The target is a type II toxin-antitoxin system RelE/ParE family toxin from Streptomyces: MYKLRYSPPVEAVWDSLPDQARDEFTRAIAAACDDPWKHTKPRGEDPRDVRRILHLQHTVAGLLIMEAATFGRIYVDSLDYLS

The starting binder is a 126-residue nanobody: EVQLVESGGGLVQAGDSLRLSCTASGRTVSKSTTAWFRQAPGKEREFVSVILVKLGLIDYADSVRGRFSISADSAKNTVYLQMNSLKPEDTAVYYCAVEGGDDRVLSPDENDYAHWGQGTQVTVSS

Folding the sequences together gives this model.
Amino acid sequence: MYKLRYSPPVEAVWDSLPDQARDEFTRAIAAACDDPWKHTKPRGEDPRDVRRILHLQHTVAGLLIMEAATFGRIYVDSLDYLS
Amino acid sequence: EVQLVESGGGLVQAGDSLRLSCTASGRTVSKSTTAWFRQAPGKEREFVSVILVKLGLIDYADSVRGRFSISADSAKNTVYLQMNSLKPEDTAVYYCAVEGGDDRVLSPDENDYAHWGQGTQVTVSS
């Protein structure tokens, strides 16, 4: 399992989402915590880019992958509602 | 001041069930991540389960998956660990812990938790 972390600004966006968008994001972020390289897209063309995009029907999130010897980490650095 | 009080431990037989409670003060469970850890005599403390209540995210250690379940009751500001099909190797002191910072964390790493209860003993005899 990768560790998940997010800051108050991202939490504020979460709090404003309708239930459908929240449910969609929660399922996708759970999958990313299991294997972020498999369940996200690189921001650019380099598949090894640690800056990832999670583009869903109702939201888009920017993620940062930090590998480590014991536990890797995923930071949610942005979350935007797409309606 | 954040305080956590575990309760519900005891002596039970293999195959029995037990429910642990972790009641928080100075911290709102529904806006927090709460984890259970355990420590058997002579062993290092190990991760058991975690819940990030707001997002509904839950995880378990492989050794307890399918037997233990974690839940929260926001009205009582309490997190529960339901332990089913208990085995002698589940014998340990069980601790609940919550994150300390402004960021929300979902983590099996004990070093990400700042506030800890005093623990409750669970003893499972064969």
């Amino acid at each position: 399992m990768y560790k998940l972390r997010y800051s108050p600004p991202v939490e504020a966006v979460w709090d404003s989402l309708p239930d459908q968008a929240r449910d969609e994001f929660t399922r996708a972020i759970a999958a990313a915590c299991d294997d972020p390289w498999k369940h996200t897209k690189p921001r650019g063309e380099d598949p090894r880019d640690v800056r990832r995009i999670l583009h869903l029907q109702h939201t888009v999130a920017g993620l940062l992958i930090m590998e480590a010897a014991t536990f890797g980490r995923i930071y949610v650095d942005s979350l935007d509602y797409l309606s | 001041e954040v305080q956590l009080v575990e309760s519900g431990g005891g002596l039970v037989q293999a195959g029995d069930s037990l429910r642990l409670s972790c009641t928080a003060s100075g911290r709102t469970v529904s806006k927090s991540t709460t984890a259970w850890f355990r420590q058997a005599p002579g062993k290092e403390r190990e991760f058991v389960s975690v819940i990030l209540v707001k997002l509904g995210l839950i995880d378990y250690a492989d050794s307890v998956r399918g037997r233990f379940s974690i839940s929260a009751d926001s009205a009582k500001n309490t997190v529960y660990l339901q332990m089913n099909s208990l085995k002698p190797e589940d014998t340990a002191v069980y601790y609940c812990a919550v994150e300390g910072g402004d960021d929300r964390v979902l983590s099996p790493d004990e070093n990400d938790y700042a506030h800890w209860g005093q623990g409750t003993q669970v003893t499972v005899s064969s």

The site combines the target's N-terminal strand, around K3 to Y6, with helical residues including E11, W14, D15 and T26. The nanobody's CDR3 loop lies along the strand, while CDR2 faces the helices. Numbering runs sequentially along each chain, with no antibody scheme. Every structure and outcome here comes from computation, and none has been measured. Each variant is built on and compared with the best so far, called the working design.

Q: Binder L106 in CDR3 makes a backbone-to-backbone hydrogen bond with target L4. What does L106Y do?

A: It is predicted to improve binding, and becomes the working design. Tyrosine keeps the backbone bond and packs against target M1, L4 and C33. Its larger ring probably covers nonpolar surface that leucine leaves unused.

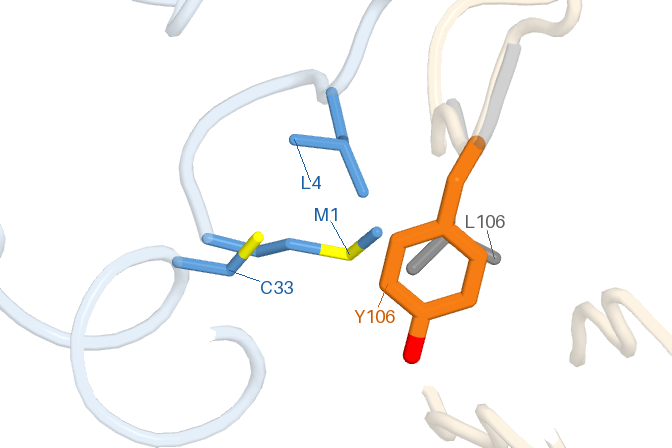
L106Y beside target M1, L4 and C33, with the old side chain in gray, the new one in orange and target residues in blue. The close-ups each come from a single predicted structure, whose polar contacts are dashed; the text counts only contacts that most of the models share.

Q: Next door, binder V105 just grazes target L4 and R5. How does V105D fare?

A: The variant ranks worse. Aspartate forms a salt bridge with target R5, but binder D103 loses its own bridge to that arginine. The new charge may merely displace an existing pairing while being costlier to strip of water.

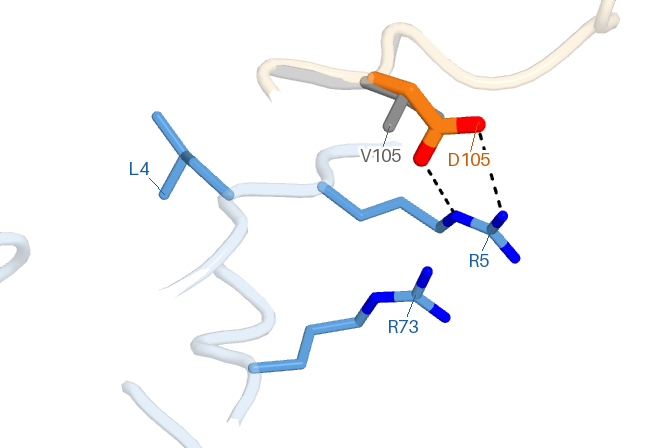
V105D with target L4, R5 and R73.

Q: Binder N111, also in CDR3, has no steady contact with the target. What about N111E?

A: It ranks about the same and is not kept. Glutamate finds no lasting partner either, which likely explains the indifference.

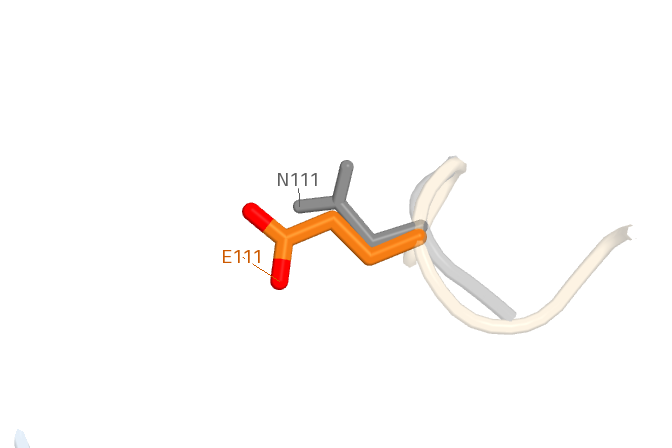
N111E, with no target residue near enough to draw.

Q: Binder K31 in CDR1 makes no steady contact, D102 brushes target P8, and D103 packs on target R5, Y6 and S7, with a salt bridge to R5. What comes of K31R, D102E and D103S together?

A: The variant ranks better, and all three changes enter the working design. R31 and E102 hold no steady contacts, while S103 makes a backbone hydrogen bond to target R5. Binder R104 gains a hydrogen bond to the backbone of target Y6 and packs on P8. The loop may sit better against the strand, though no one change can be credited.

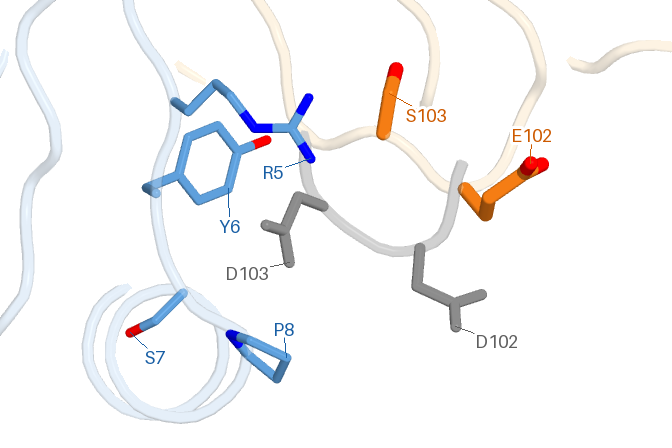
D103S and D102E with target R5, Y6, S7 and P8.

Q: Binder L52 lightly touches target Y6, L55 packs on target Y6 and W14 with a backbone hydrogen bond to T26, and S103 bonds to target R5. What happens with L52F, L55I and S103F?

A: This variant is predicted to bind far more weakly. All three new residues pack on the target, but binder K54 loses target W14, L57 loses target I29, and R104 loses its extra bond to target Y6. The altered shapes may nudge their neighbors out of place.

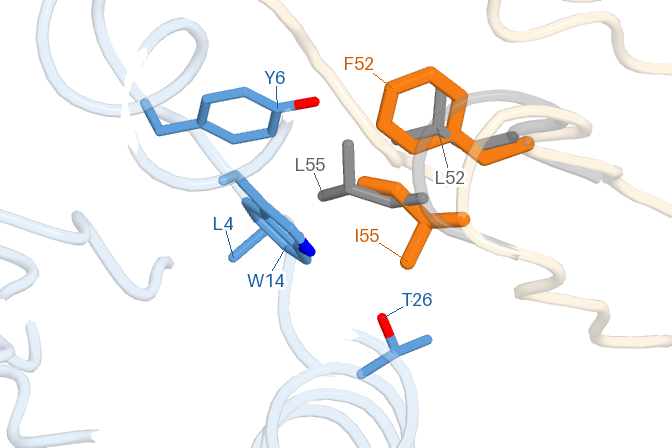
L55I and L52F with target L4, Y6, W14 and T26.

Q: Binder L57 rests on target T26, I29 and A30, R104 engages target Y6, P8 and E11, and Y106 covers target M1, L4 and C33. How do L57A, R104H and Y106F fare?

A: They rank far worse, and the complex cannot be modelled with confidence. Trimming side chains in both loops may remove too much support, but there are no reliable contacts to check.

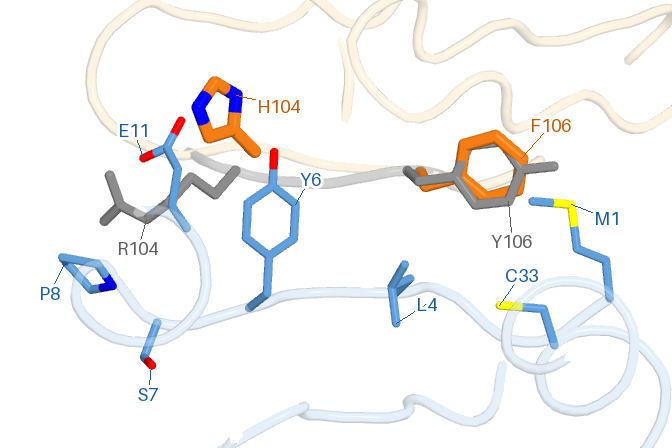
R104H and Y106F, laid onto the working design's pose, with target M1, L4, Y6, S7, P8, E11 and C33.

Q: Binder G56 skims target T26, D59 packs on target M1, and Y106 lies against target M1, L4 and C33. What do G56S, D59Y and Y106A do?

A: They are predicted to impair binding severely. S56 still only skims the target, and Y59 keeps M1 while adding a hydrogen bond to target D34. A106 retains the backbone bond but none of the ring's packing, a plausible source of the drop.

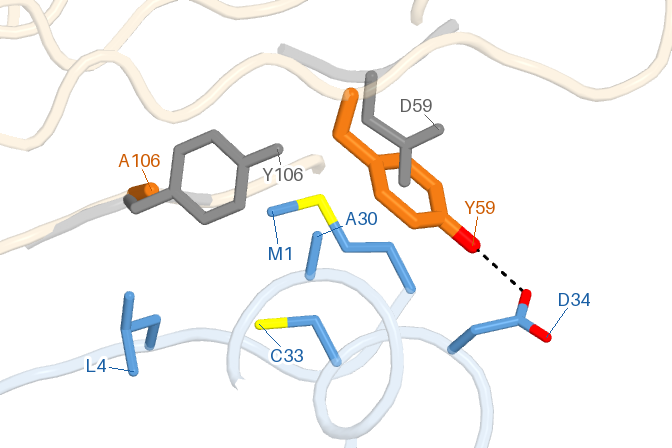
Y106A and D59Y with target M1, L4, A30, C33 and D34.

Q: Binder L52 grazes target Y6, K54 touches target W14 and forms salt bridges with E11 and D15, and Y106 packs around target L4. What about L52I, K54E and Y106H?

A: The variant ranks far worse, with no trustworthy placement on the target. Putting glutamate beside two acidic target residues is an obvious suspect, though the other changes may contribute.

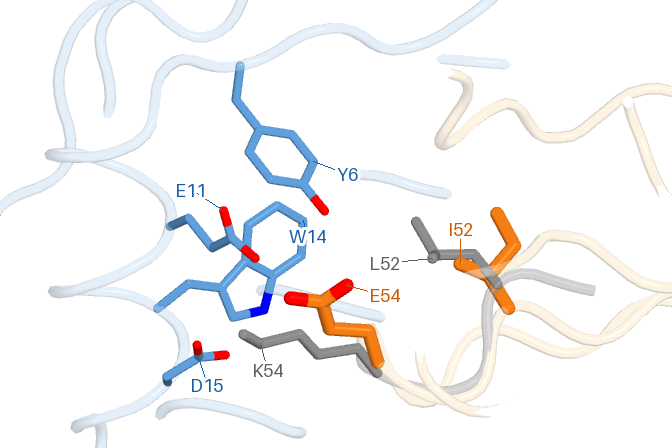
K54E and L52I with target Y6, E11, W14 and D15.

Q: Binder R104 hydrogen-bonds to the backbone of target Y6 and packs on Y6, P8 and E11. What does R104N do alone?

A: Predicted binding weakens. Asparagine keeps the Y6 contacts and hydrogen-bonds to target E11, but no longer packs on P8 or E11. Arginine's length and positive charge probably suit this acidic spot better.

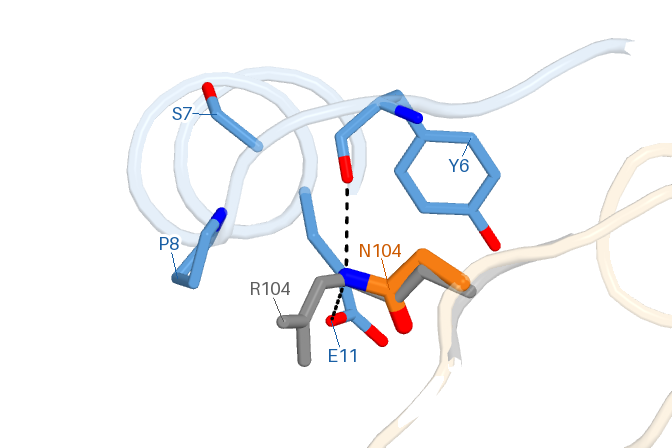
R104N with target Y6, S7, P8 and E11.

Q: Binder S103 bonds to target R5, while D109 and D112 both form salt bridges with target K3, and D109 also touches target F71. How do S103D, D109L and D112W fare?

A: They rank far worse, and no dependable pose emerges. Target K3 is deprived of both acidic partners, which may be the main cost.

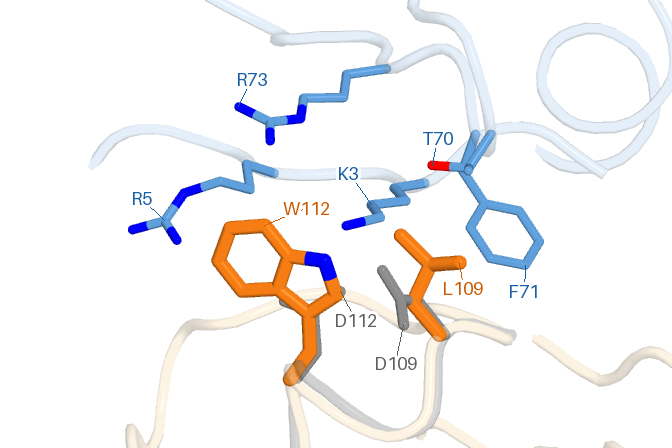
D112W and D109L, laid onto the working design's pose, with target K3, R5, T70, F71 and R73.

Q: Binder V50 packs on target M1, L55 on target Y6 and W14, and V105 on target R5. What follows from V50N, L55I and V105E?

A: Binding is predicted to be much weaker. I55 keeps leucine's contacts and E105 gains a salt bridge with target R5. However, N50 lets go of target M1, binder Y106 loses target M1 and C33, and binder R104 sits near the like-charged R5. The lost packing seems to outweigh the new bridge.

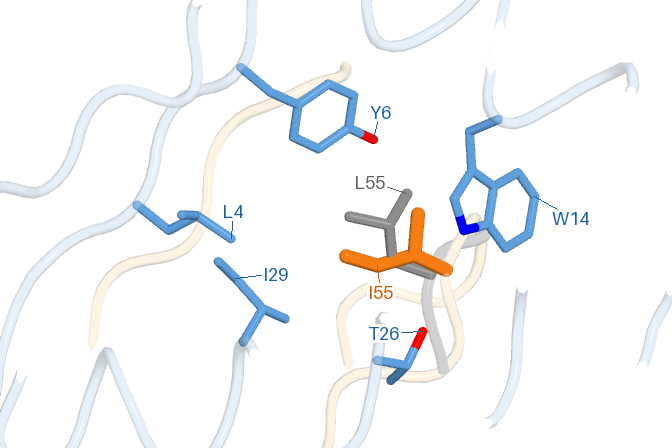
L55I with target L4, Y6, W14, T26 and I29.

Q: Binder L57 lies on target T26, I29 and A30, D59 on target M1, and P108 on target M1 and F71. What about L57G, D59Q and P108I?

A: The variant ranks far worse, and its position on the target is uncertain. Glycine removes a hydrophobic side chain and losing proline may loosen CDR3, but the effects cannot be separated.

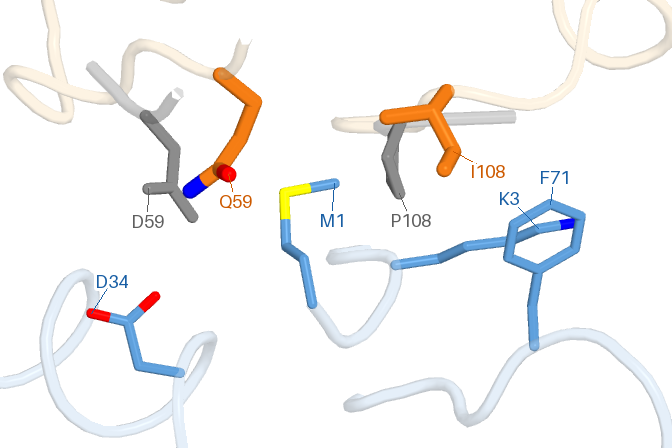
P108I and D59Q with target M1, K3, D34 and F71.

Q: Binder L52 brushes target Y6, R104 spans target Y6, P8 and E11, and V105 packs on target R5. What do L52I, R104H and V105I do?

A: Together they are predicted to impair binding greatly. Both isoleucines touch the target only lightly. H104 hydrogen-bonds to target E11 but gives up P8 and the extra bond to Y6, so losing arginine may again be part of the cost.

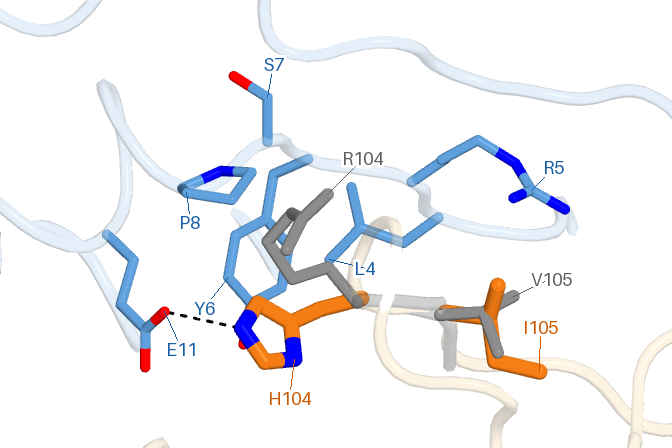
R104H and V105I with target L4, R5, Y6, S7, P8 and E11.

Q: In CDR2, binder L52 grazes target Y6, L55 packs on target Y6 and W14, and L57 on target T26, I29 and A30. How do L52N, L55I and L57V fare?

A: They rank far worse and yield no reliable complex. One polar residue and two that branch next to the backbone may fit this largely hydrophobic face poorly.

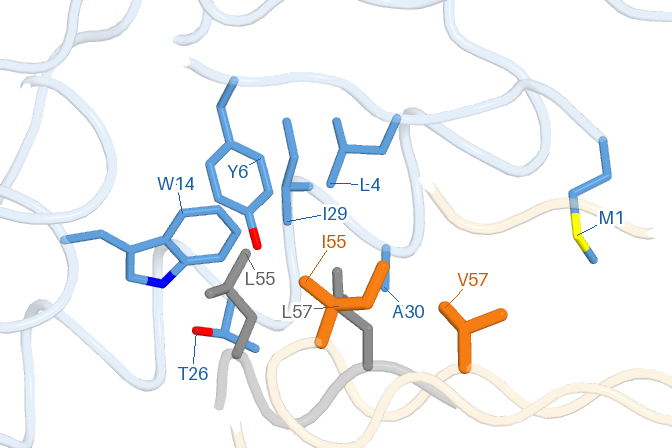
L55I and L57V with target M1, L4, Y6, W14, T26, I29 and A30.

Q: Binder R31 and I58 have no steady target contacts, and S103 makes its backbone bond to target R5. What happens with R31K, I58T and S103D?

A: The variant is predicted to bind more weakly. K31 and T58 stay off the interface, and D103 regains its packing and salt bridge with target R5. Meanwhile binder R104 loses its extra bond to target Y6 and its packing on P8 and E11, suggesting a poor trade.

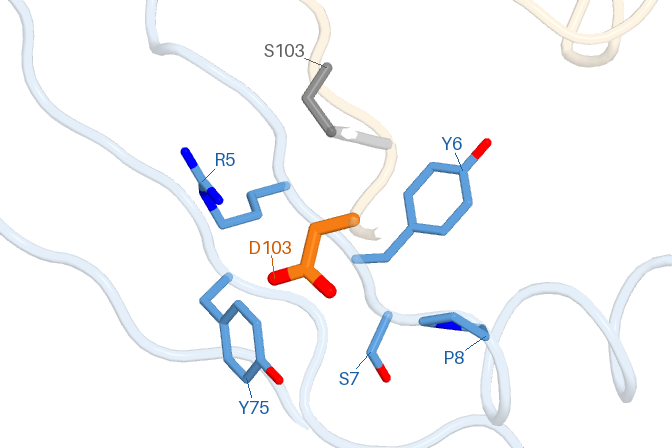
S103D with target R5, Y6, S7, P8 and Y75.

Q: Binder G100 makes no steady contact, while S103 and V105 both meet target R5. What about G100D, S103D and V105T?

A: This combination ranks worse. D100 finds no partner, T105 only brushes target L4 and R5, and D103 bridges to R5. Binder R104 again loses target P8 and the extra Y6 bond, hinting that aspartate at 103 unsettles its neighbor.

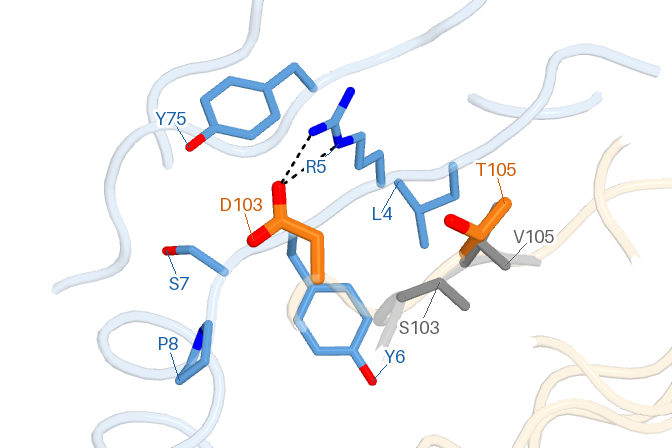
S103D and V105T with target L4, R5, Y6, S7, P8 and Y75.

Q: Binder L57 packs on target T26, I29 and A30. What does its isomer do, in L57I?

A: It is predicted to bind far more weakly. Isoleucine touches target W14 and T26 but misses I29 and A30, and binder D59 ends up near the like-charged target D34. Shape evidently matters as well as hydrophobicity: leucine branches farther from the backbone and probably reaches the helix better.

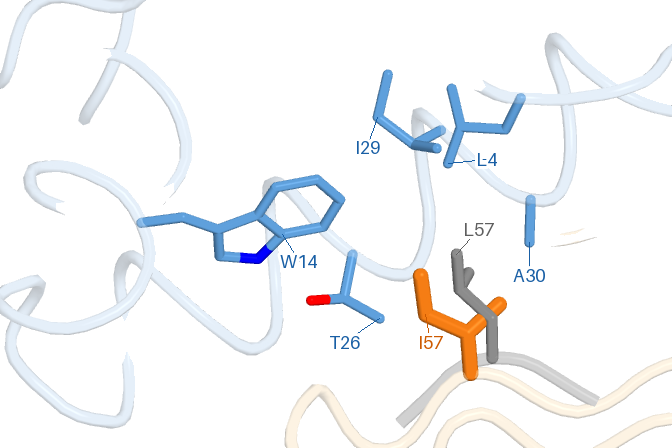
L57I with target L4, W14, T26, I29 and A30.

Q: Binder R104 bonds to target Y6 and extends across P8 and E11. How does R104S fare?

A: It ranks far worse. Serine packs on target R5 and Y6, but both hydrogen bonds to Y6 disappear, along with the P8 and E11 contacts. Asparagine keeps those bonds, which may explain its milder penalty.

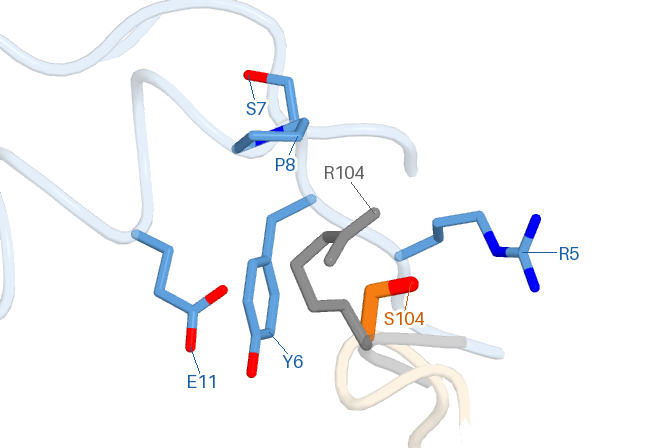
R104S with target R5, Y6, S7, P8 and E11.

Q: Binder V53 has no steady contact, L55 packs on target Y6 and W14 with a backbone bond to T26, and V105 packs on target R5. What do V53L, L55Y and V105I do?

A: The variant is predicted to bind more tightly, and becomes the working design. L53 stays off the interface and I105 still packs on target R5. Y55 keeps leucine's contacts and adds packing and a hydrogen bond with target D15, while target W14 gains binder L57 and loses binder K54. Tyrosine plausibly suits this border between aromatic and acidic residues, though its effect is not isolated.

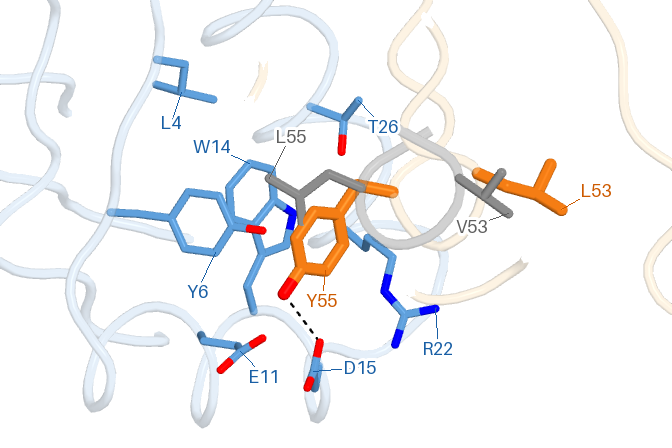
L55Y and V53L with target L4, Y6, E11, W14, D15, R22 and T26.

That variant is the best overall. It carries K31R, V53L, L55Y, D102E, D103S, V105I and L106Y, ranks far better than the start, and has a confidently predicted interface.

Its sequence is: EVQLVESGGGLVQAGDSLRLSCTASGRTVSRSTTAWFRQAPGKEREFVSVILLKYGLIDYADSVRGRFSISADSAKNTVYLQMNSLKPEDTAVYYCAVEGGESRIYSPDENDYAHWGQGTQVTVSS

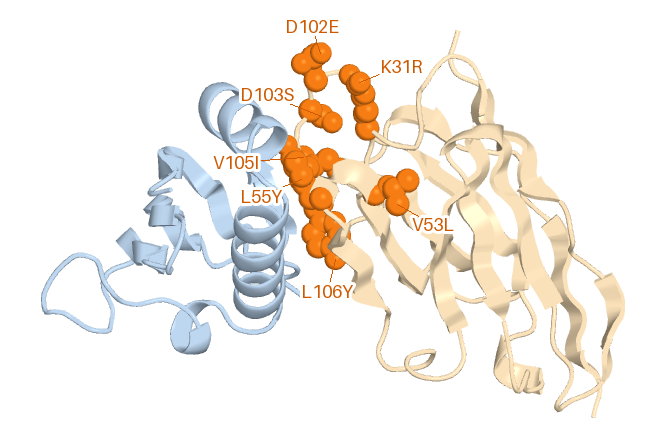
The final complex, with the target in pale blue, the binder in pale orange and side chains that differ from the start as orange spheres.

So what does this target want? Along its strand, the predictions favor backbone pairing from binder positions 104 and 106 to target Y6 and L4. Single changes support a long, positive arginine at 104, reaching target P8 and E11, and a tyrosine at 106, covering target M1 and C33. On the helical face, they favor leucine at binder 57, against target T26, I29 and A30.

Combined changes give softer evidence for tyrosine at binder 55, serine at 103 and a nonpolar residue at 105. They also favor keeping binder K54 opposite target E11 and D15, binder D109 and D112 around target K3, and binder P108 against target M1 and F71.

The predictions argue against shortening binder 104, stripping the ring from 106, or treating isoleucine as interchangeable with leucine at 57. They also discourage acids at binder 103 or 105 aimed at target R5: in these models, each variant that adds such a salt bridge gives up other contacts and ranks worse.